Engineer: A tyrosine stands among charged side chains on the helical face of our target, a DUF1311 domain-containing protein from an unclassified Acidovorax. The binder is an 84-residue minibinder.

Target: MSVVDSWRIWMAILLVLAGGGAVAATRCDKIERVDALNECLGDEFGMADKALNSAYAELRRKLTPERQEVLKKAETSWIALRDNDCDFEASAAAGGTAYQSLYLSCQIHTTKRRIRLLQDWRKRSL

Starting design: DDDDEFQSASSSPKYQKEEAQYRLRRLIRIYERLARLAKEDIEEAKAAGDNDEDSKELLEFFEAVYEYYKRQVAILKAKLEALE

Predicted structure:
């Protein structure tokens, strides 16, 4: 690493952080102790899970019983897919202390994306 | 064996077994928390007391999610025991 390149790297880093942490989906991002981080992420996922279930329930109320069954199958399958995808993503750190935090972060971000999809479906009256 | 580089140590059978055990223990804890969240959803749905078909279907969905996570915990615990 040359001294000349370091200040351009610092400027790029500052711009990304000032740009608003597009990946900073949780209040947990500044926690350095692994056990405290994982507890915080677990709580964040709990909140996302409740929001997911609310979005699911709200969408169901707009559907016929037949379409409710189609949605139930989609949501059940998606839950399994999310958890398996997040295990795969976190498995790159499978011997390390980062496994659990990577898994939970993946679940939080993916679940928030699913909530938006369910809300969009509800808005479009699907 | 103790002179192995990090990459060599990570490929050893003993190290790979310890990695798998660590991952399984963490995943079990994650799924146990997920089962508890699903149980809370079940209890909330029951406390609402609604008996219409939509409310019954929502409760069945939460019960299916709870049972799914309970099965995953059992599977993972069996895998962990096999690595004894």
């Amino acid at each position: 690493m040359s001294v000349v390149d370091s200040w351009r790297i610092w400027m790029a880093i500052l711009l990304v952080l000032a740009g608003g942490g597009a990946v900073a989906a949780t209040r947990c991002d500044k926690i350095e102790r692994v056990d405290a981080l994982n507890e915080c992420l677990g709580d964040e996922f709990g909140m996302a899970d409740k929001a997911l279930n609310s979005a699911y329930a709200e969408l169901r109320r707009k559907l016929t019983p037949e379409r409710q069954e189609v949605l139930k199958k989609a949501e059940t399958s998606w839950i399994a897919l999310r958890d398996n995808d997040c295990d795969f993503e976190a498995s790159a750190a499978a011997g390390g202390t980062a496994y659990q935090s990577l898994y939970l972060s993946c679940q939080i971000h993916t679940t928030k994306r699913r909530i938006r999809l369910l809300q969009d479906w509800r808005k479009r009256s699907l | 064996d103790d002179d192995d580089e990090f990459q060599s140590a990570s490929s050893s059978p003993k190290y790979q077994k310890e990695e798998a055990q660590y991952r399984l223990r963490r995943l079990i804890r994650i799924y146990e928390r997920l089962a508890r969240l699903a149980k809370e959803d079940i209890e909330e749905a029951k406390a609402a007391g609604d008996n219409d078909e939509d409310s019954k279907e929502l409760l069945e969905f939460f019960e299916a999610v709870y049972e799914y996570y309970k099965r995953q915990v059992a599977i993972l615990k069996a895998k962990l025991e096999a690595l004894e």

Analyst: Every structure and outcome here comes from computation rather than measurement. Each step mutates the incumbent, the best design so far, and is compared with it.

Engineer: Does Asp41 to Glu, in binder helix 2, improve binding?

Analyst: No, predicted binding is worse. Asp41 sits near the target's like-charged Asp49 but hydrogen-bonds to its Asn53. The longer Glu loses that bond and only grazes target Lys50, and the pose shifts.

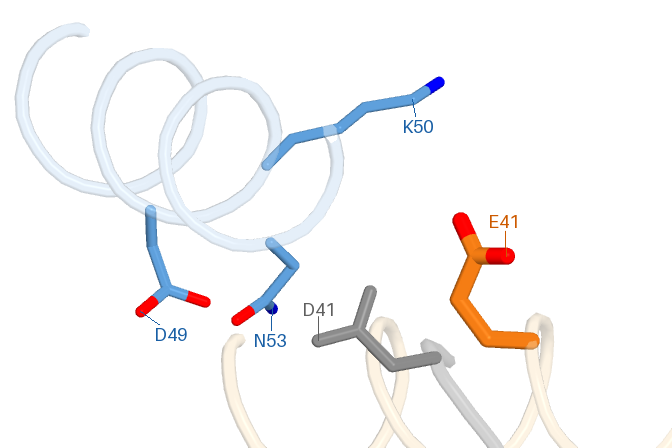
Asp41 to Glu near target Asp49, Lys50 and Asn53, with the old side chain gray, the new orange and target residues blue. Dashes in these pictures mark polar contacts in a single prediction; the discussion ignores those that don't recur across predictions.

Engineer: Would the binder hold more firmly with Leu27 to His, also in helix 2?

Analyst: No, less firmly in the model. Leu27 rests against that tyrosine, target Tyr103, whereas His lies against target Asp87. Giving up nonpolar contact with the ring probably hurts.

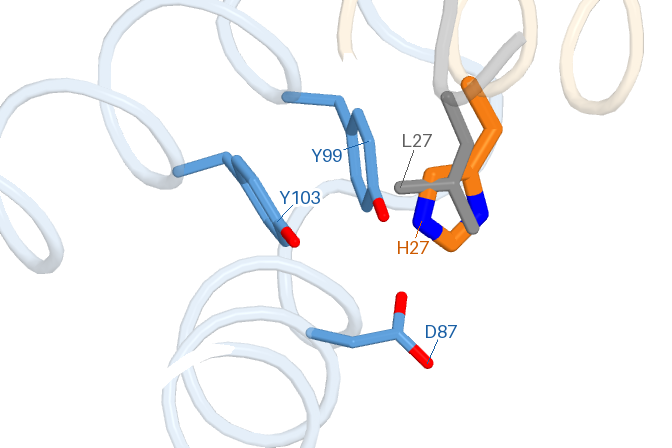
Leu27 to His, with target Asp87, Tyr99 and Tyr103.

Engineer: Do Arg23 to Asn, Tyr31 to Val and Glu57 to Trp weaken or strengthen the grip?

Analyst: They weaken the predicted grip greatly. Arg23 ordinarily pairs with target Asp87, and Tyr31 meets target Asp83. The mutant cannot be placed reliably, so its contacts offer no explanation.

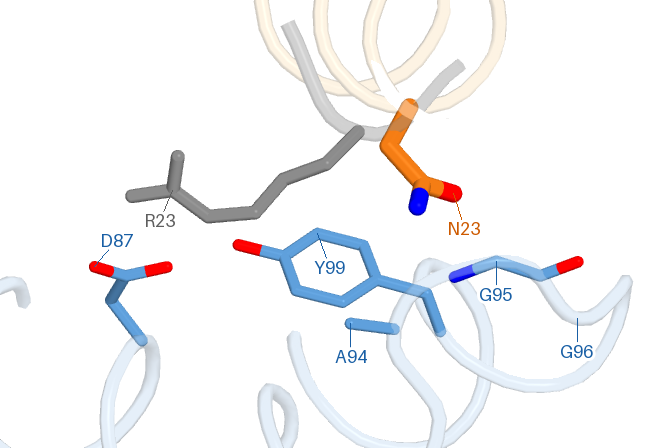
Arg23 to Asn, with target Asp87, Ala94 and Tyr99.

Engineer: Do Leu27 to Asp, Leu34 to His and Tyr68 to Val improve binding?

Analyst: No, computed binding falls sharply. The original residues touch target Tyr103, Phe45 and Ala80, respectively. Polar replacements may suit those two rings poorly, but there is no dependable pose to check.

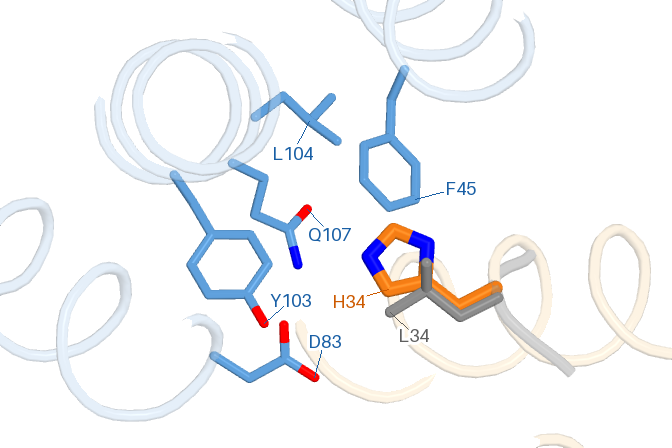
Leu34 to His, with target Phe45, Tyr103 and Leu104.

Engineer: Would Tyr31 to Met, Phe62 to Leu and Tyr68 to Leu give a firmer hold?

Analyst: No, a far looser one is predicted. Three rings that meet target Asp83, Asn53 and Ala80 disappear together. The binder's placement becomes uncertain, and no single mutation can be blamed.

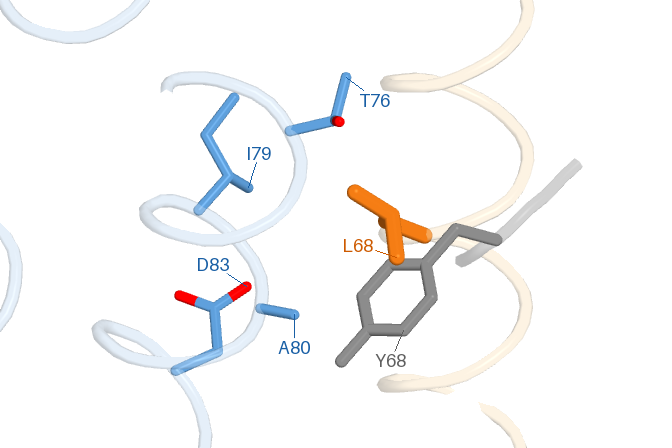
Tyr68 to Leu, with target Ile79, Ala80 and Asp83.

Engineer: What do Glu19 to Lys and Arg23 to Lys, in helix 2, do to the grip?

Analyst: They weaken it in the model. Position 19 still touches target Ala94. Lys23 keeps the salt bridge to target Asp87 but loses target Tyr99, perhaps because it lacks arginine's flat end. Neither mutation is isolated.

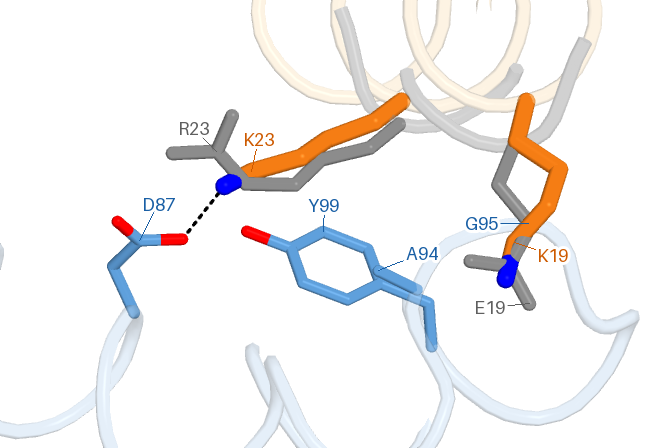
Arg23 to Lys and Glu19 to Lys, with target Asp87, Ala94 and Tyr99.

Engineer: Is binding better with Glu40 to Val, Glu57 to Val and Leu58 to Ile?

Analyst: No, it is predicted to be far worse, with no trustworthy pose. Val40 cannot keep the salt bridge to target Lys50, and all three replacements branch near the backbone, which may strain the helices.

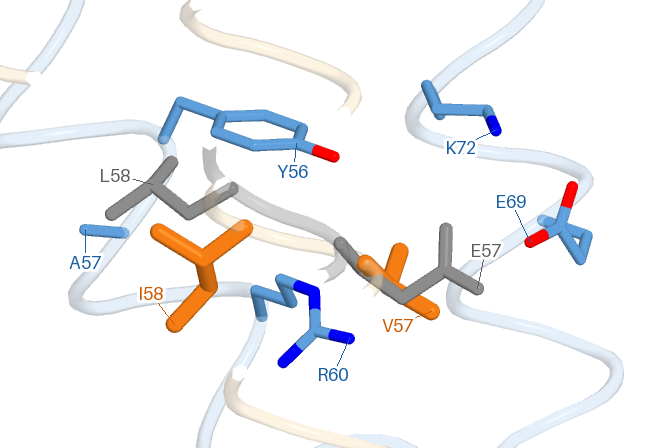
Glu57 to Val and Leu58 to Ile, with target Tyr56, Ala57 and Glu69.

Engineer: Would it hold more firmly with Asp41 to Glu, Glu60 to Lys and Glu81 to Ala?

Analyst: No, the modelled hold is much weaker. Glu60 skims target Lys72, so a lysine there might be repelled, while Glu81 has no lasting contact. Without a reliable pose, that remains a guess.

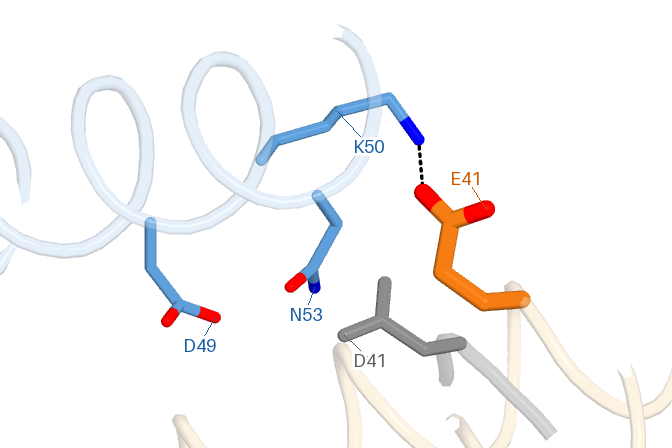
Asp41 to Glu, with target Asp49, Lys50 and Asn53.

Engineer: Does Leu58 to Phe, in helix 3, weaken or strengthen the grip?

Analyst: It weakens the computed grip severely. Leu58 fits against target Tyr56 and Ala57. A ring may be too bulky there, though the mutant's placement is unresolved.

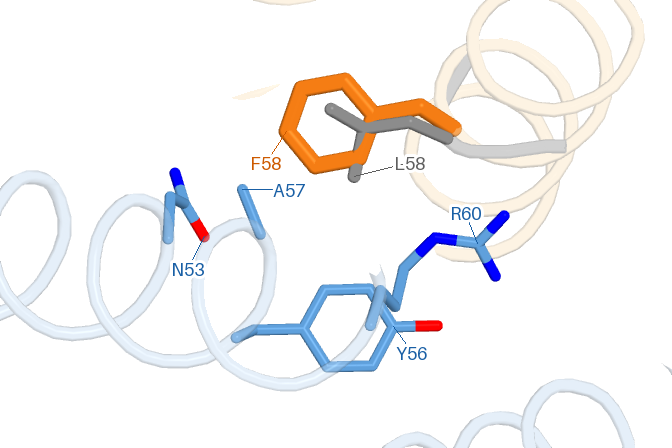
Leu58 to Phe, with target Tyr56, Ala57 and Arg60.

Engineer: Do Ile30 to Leu and Leu58 to Asp improve binding?

Analyst: Yes, predicted binding rises, making this the incumbent. In helix 2, Leu30 keeps target Tyr103 and exchanges the target's Gln100 for its Phe45 and Leu104. Asp58 trades nonpolar packing for salt bridges with target Arg60 and Arg61. Both look like better chemical matches, but their contributions cannot be separated.

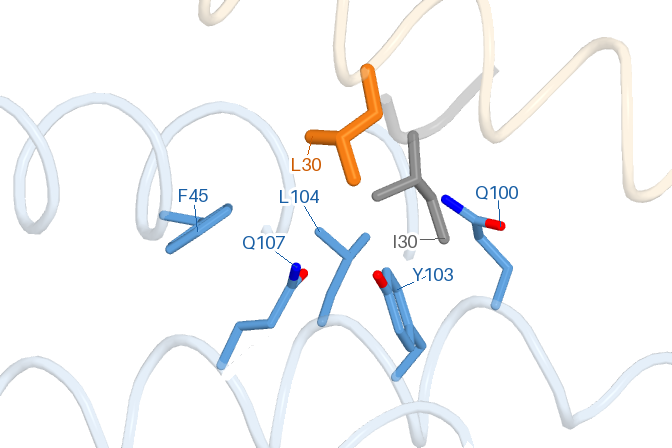
Ile30 to Leu, with target Phe45, Gln100, Tyr103 and Leu104.

Engineer: Would Ala64 to Glu, in helix 3, make the hold firmer?

Analyst: No, it is about as firm in the model, so Ala stays. Ala64 brushes target Thr76, while Glu forms a salt bridge with target Lys72. Binder Glu40 loses its bridge to target Lys50, possibly cancelling the gain.

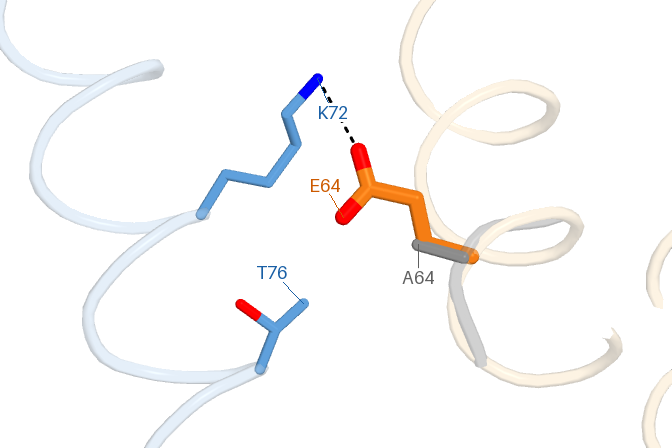
Ala64 to Glu, with target Lys72 and Thr76.

Engineer: Does Glu44 to Asp, in helix 2, loosen or tighten the grip?

Analyst: Neither, the predicted grip is essentially unchanged, and Glu stays. In the incumbent it hardly reaches target Lys50, so the shorter Asp, with no steady contact, probably has little to lose.

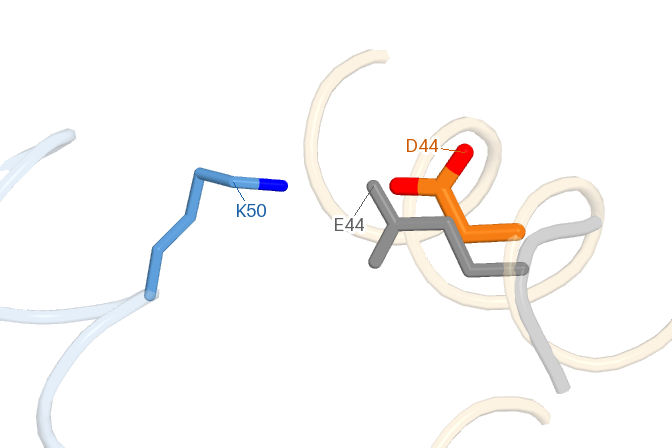
Glu44 to Asp, with target Lys50.

Engineer: Does Phe62 to His, in helix 3, help binding?

Analyst: No, computed binding is far worse. Either ring only grazes target Asn53, so local contacts don't explain it. Elsewhere, binder Asp41 loses its hydrogen bond to that residue and binder Tyr69 comes off target Asp49, suggesting Phe62 supports its neighbors.

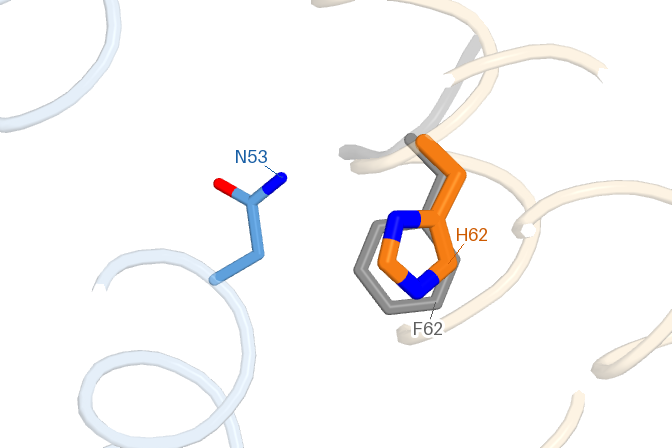
Phe62 to His, with target Asn53.

Engineer: Would the hold be firmer with Arg26 to Thr and Tyr68 to Ser?

Analyst: No, it is expected to be far weaker. Thr26 loses a salt bridge to target Glu39. In helix 3, Tyr68 covers the target's Ile79 and Ala80 and hydrogen-bonds to its Asp83, whereas Ser scarcely reaches that patch. Either loss could matter.

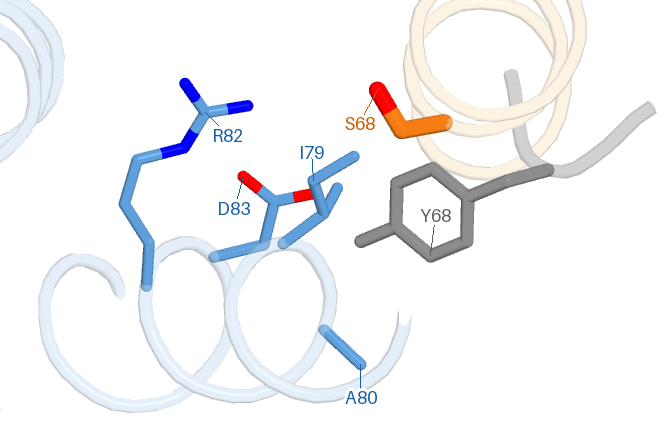
Tyr68 to Ser, with target Ile79, Ala80, Arg82 and Asp83.

Engineer: Does Glu57 to Asp, in helix 3, weaken or strengthen the grip?

Analyst: It weakens the modelled grip. Asp escapes the like charge of target Glu69 and gains a salt bridge to target Arg60, which both look favorable. The lost bridge between binder Glu40 and target Lys50 hardly settles it, since Ala64 to Glu loses that too.

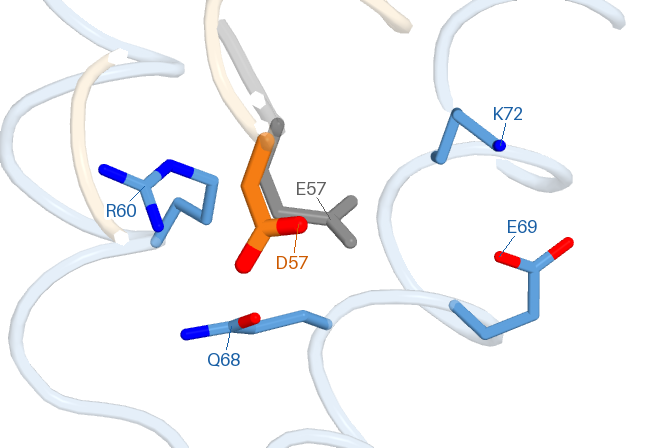
Glu57 to Asp, with target Arg60 and Glu69.

Engineer: Does Arg26 to Phe, in helix 2, improve binding?

Analyst: Yes, predicted binding goes up, and Phe26 joins the incumbent. It gives up the salt bridge to target Glu39 and settles against target Gln100, Tyr103 and Leu104. Covering this largely nonpolar patch seems worth more than the charge pair. Binder Glu19 also gains a hydrogen bond to the backbone of target Gly96.

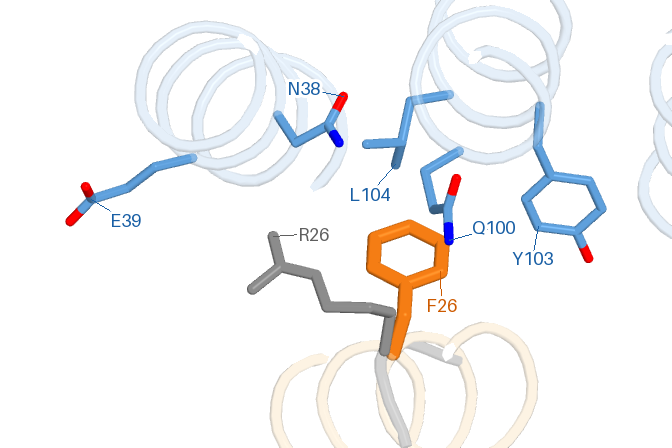
Arg26 to Phe, with target Glu39, Gln100, Tyr103 and Leu104.

Engineer: Would Asp2 to Asn, Leu37 to Asn and Ala64 to Glu firm up the hold?

Analyst: No, the computed hold is about the same, and none is kept. Position 2, in helix 1, makes no steady contact, and Asn37 eases off target Gly46. Glu64 again pairs with target Lys72 without evident benefit.

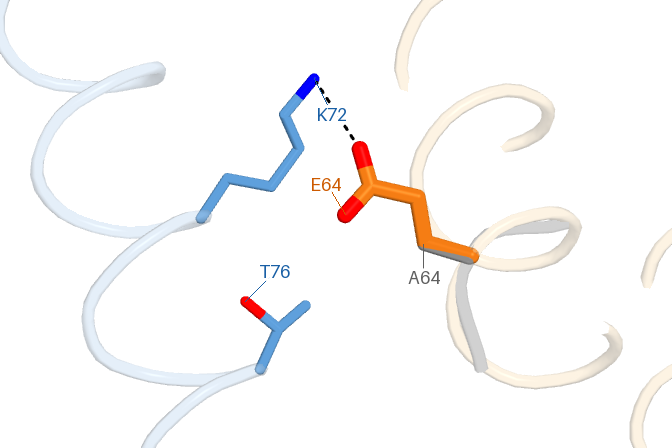
Ala64 to Glu, with target Lys72 and Thr76.

Engineer: Do Leu37 to Asn, Ala45 to Trp and Ser55 to Ala weaken or strengthen the grip?

Analyst: Neither, by prediction, so the incumbent stands. Asn37 only brushes target Gly46, Trp45 just reaches target Ala57 and Arg61, and position 55 has no lasting contact. These positions appear peripheral.

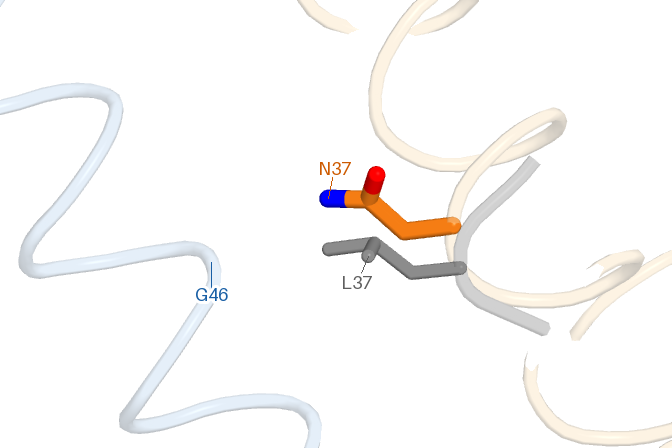
Leu37 to Asn, with target Gly46.

Engineer: Do Ser10 to Arg, Asp41 to Glu and Ala45 to Trp improve binding?

Analyst: Yes, modelled binding improves, and all three are kept. In helix 1, Ser10 grazes target Gly95, whereas Arg lies against Ala94 in the same target loop. Glu41 replaces a salt bridge to target Lys50 with packing and keeps the hydrogen bond to target Asn53. Trp45 again makes only glancing contact. Glu41 alone hurts the starting design, so its effect may depend on context, and no one mutation earns the credit.

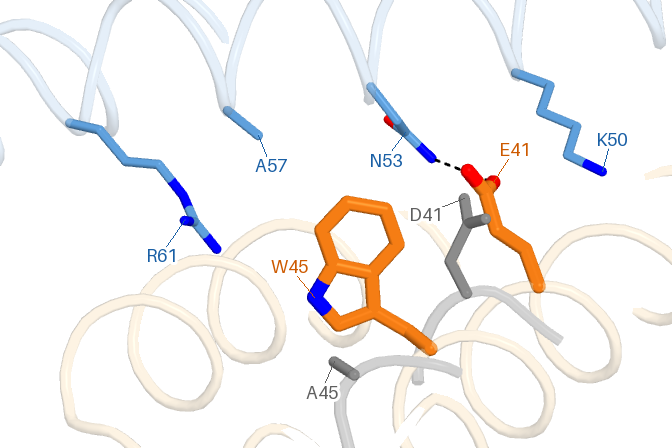
Asp41 to Glu and Ala45 to Trp, with target Lys50, Asn53, Ala57 and Arg61.

Engineer: Which design is best overall?

Analyst: This incumbent, carrying Arg10, Phe26, Leu30, Glu41, Trp45 and Asp58. It is predicted to bind far better than the start, with a confidently modelled interface.

Final design: DDDDEFQSARSSPKYQKEEAQYRLRFLIRLYERLARLAKEEIEEWKAAGDNDEDSKEDLEFFEAVYEYYKRQVAILKAKLEALE

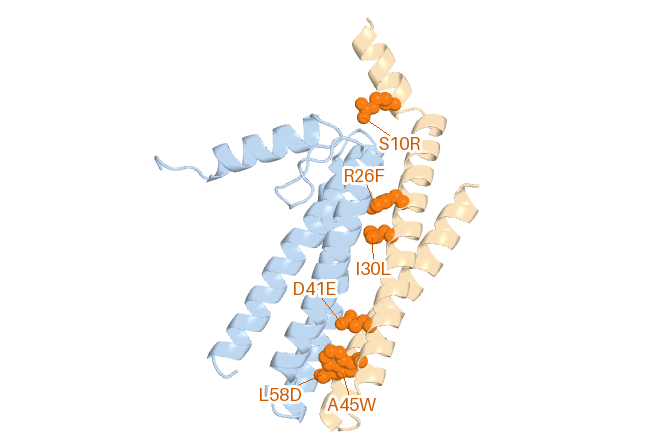
The final complex, with the target pale blue, the binder pale orange and side chains that differ from the start as orange spheres.

Engineer: What does this target want from a binder?

Analyst: The predictions favor a nonpolar face on helix 2, with Phe26, Leu27, Leu30 and Leu34 covering target Tyr99, Tyr103, Leu104 and Phe45. Further along, they favor a hydrogen bond from position 41 to target Asn53. On helix 3, they favor acidic Asp54 and Asp58 facing target Arg60 and Arg61. The favored design also keeps that helix's rings: Phe61 and Tyr68 against target Ile79, Phe62 beside target Asn53, and Tyr69 hydrogen-bonding to target Asp49 and Arg82.

They argue against histidine at binder positions 27 or 62, a bulky ring at 58, shortening Glu57 and, less certainly, shrinking Tyr68. An extra salt bridge at the edge, as at 64, is not enough by itself to improve predicted binding.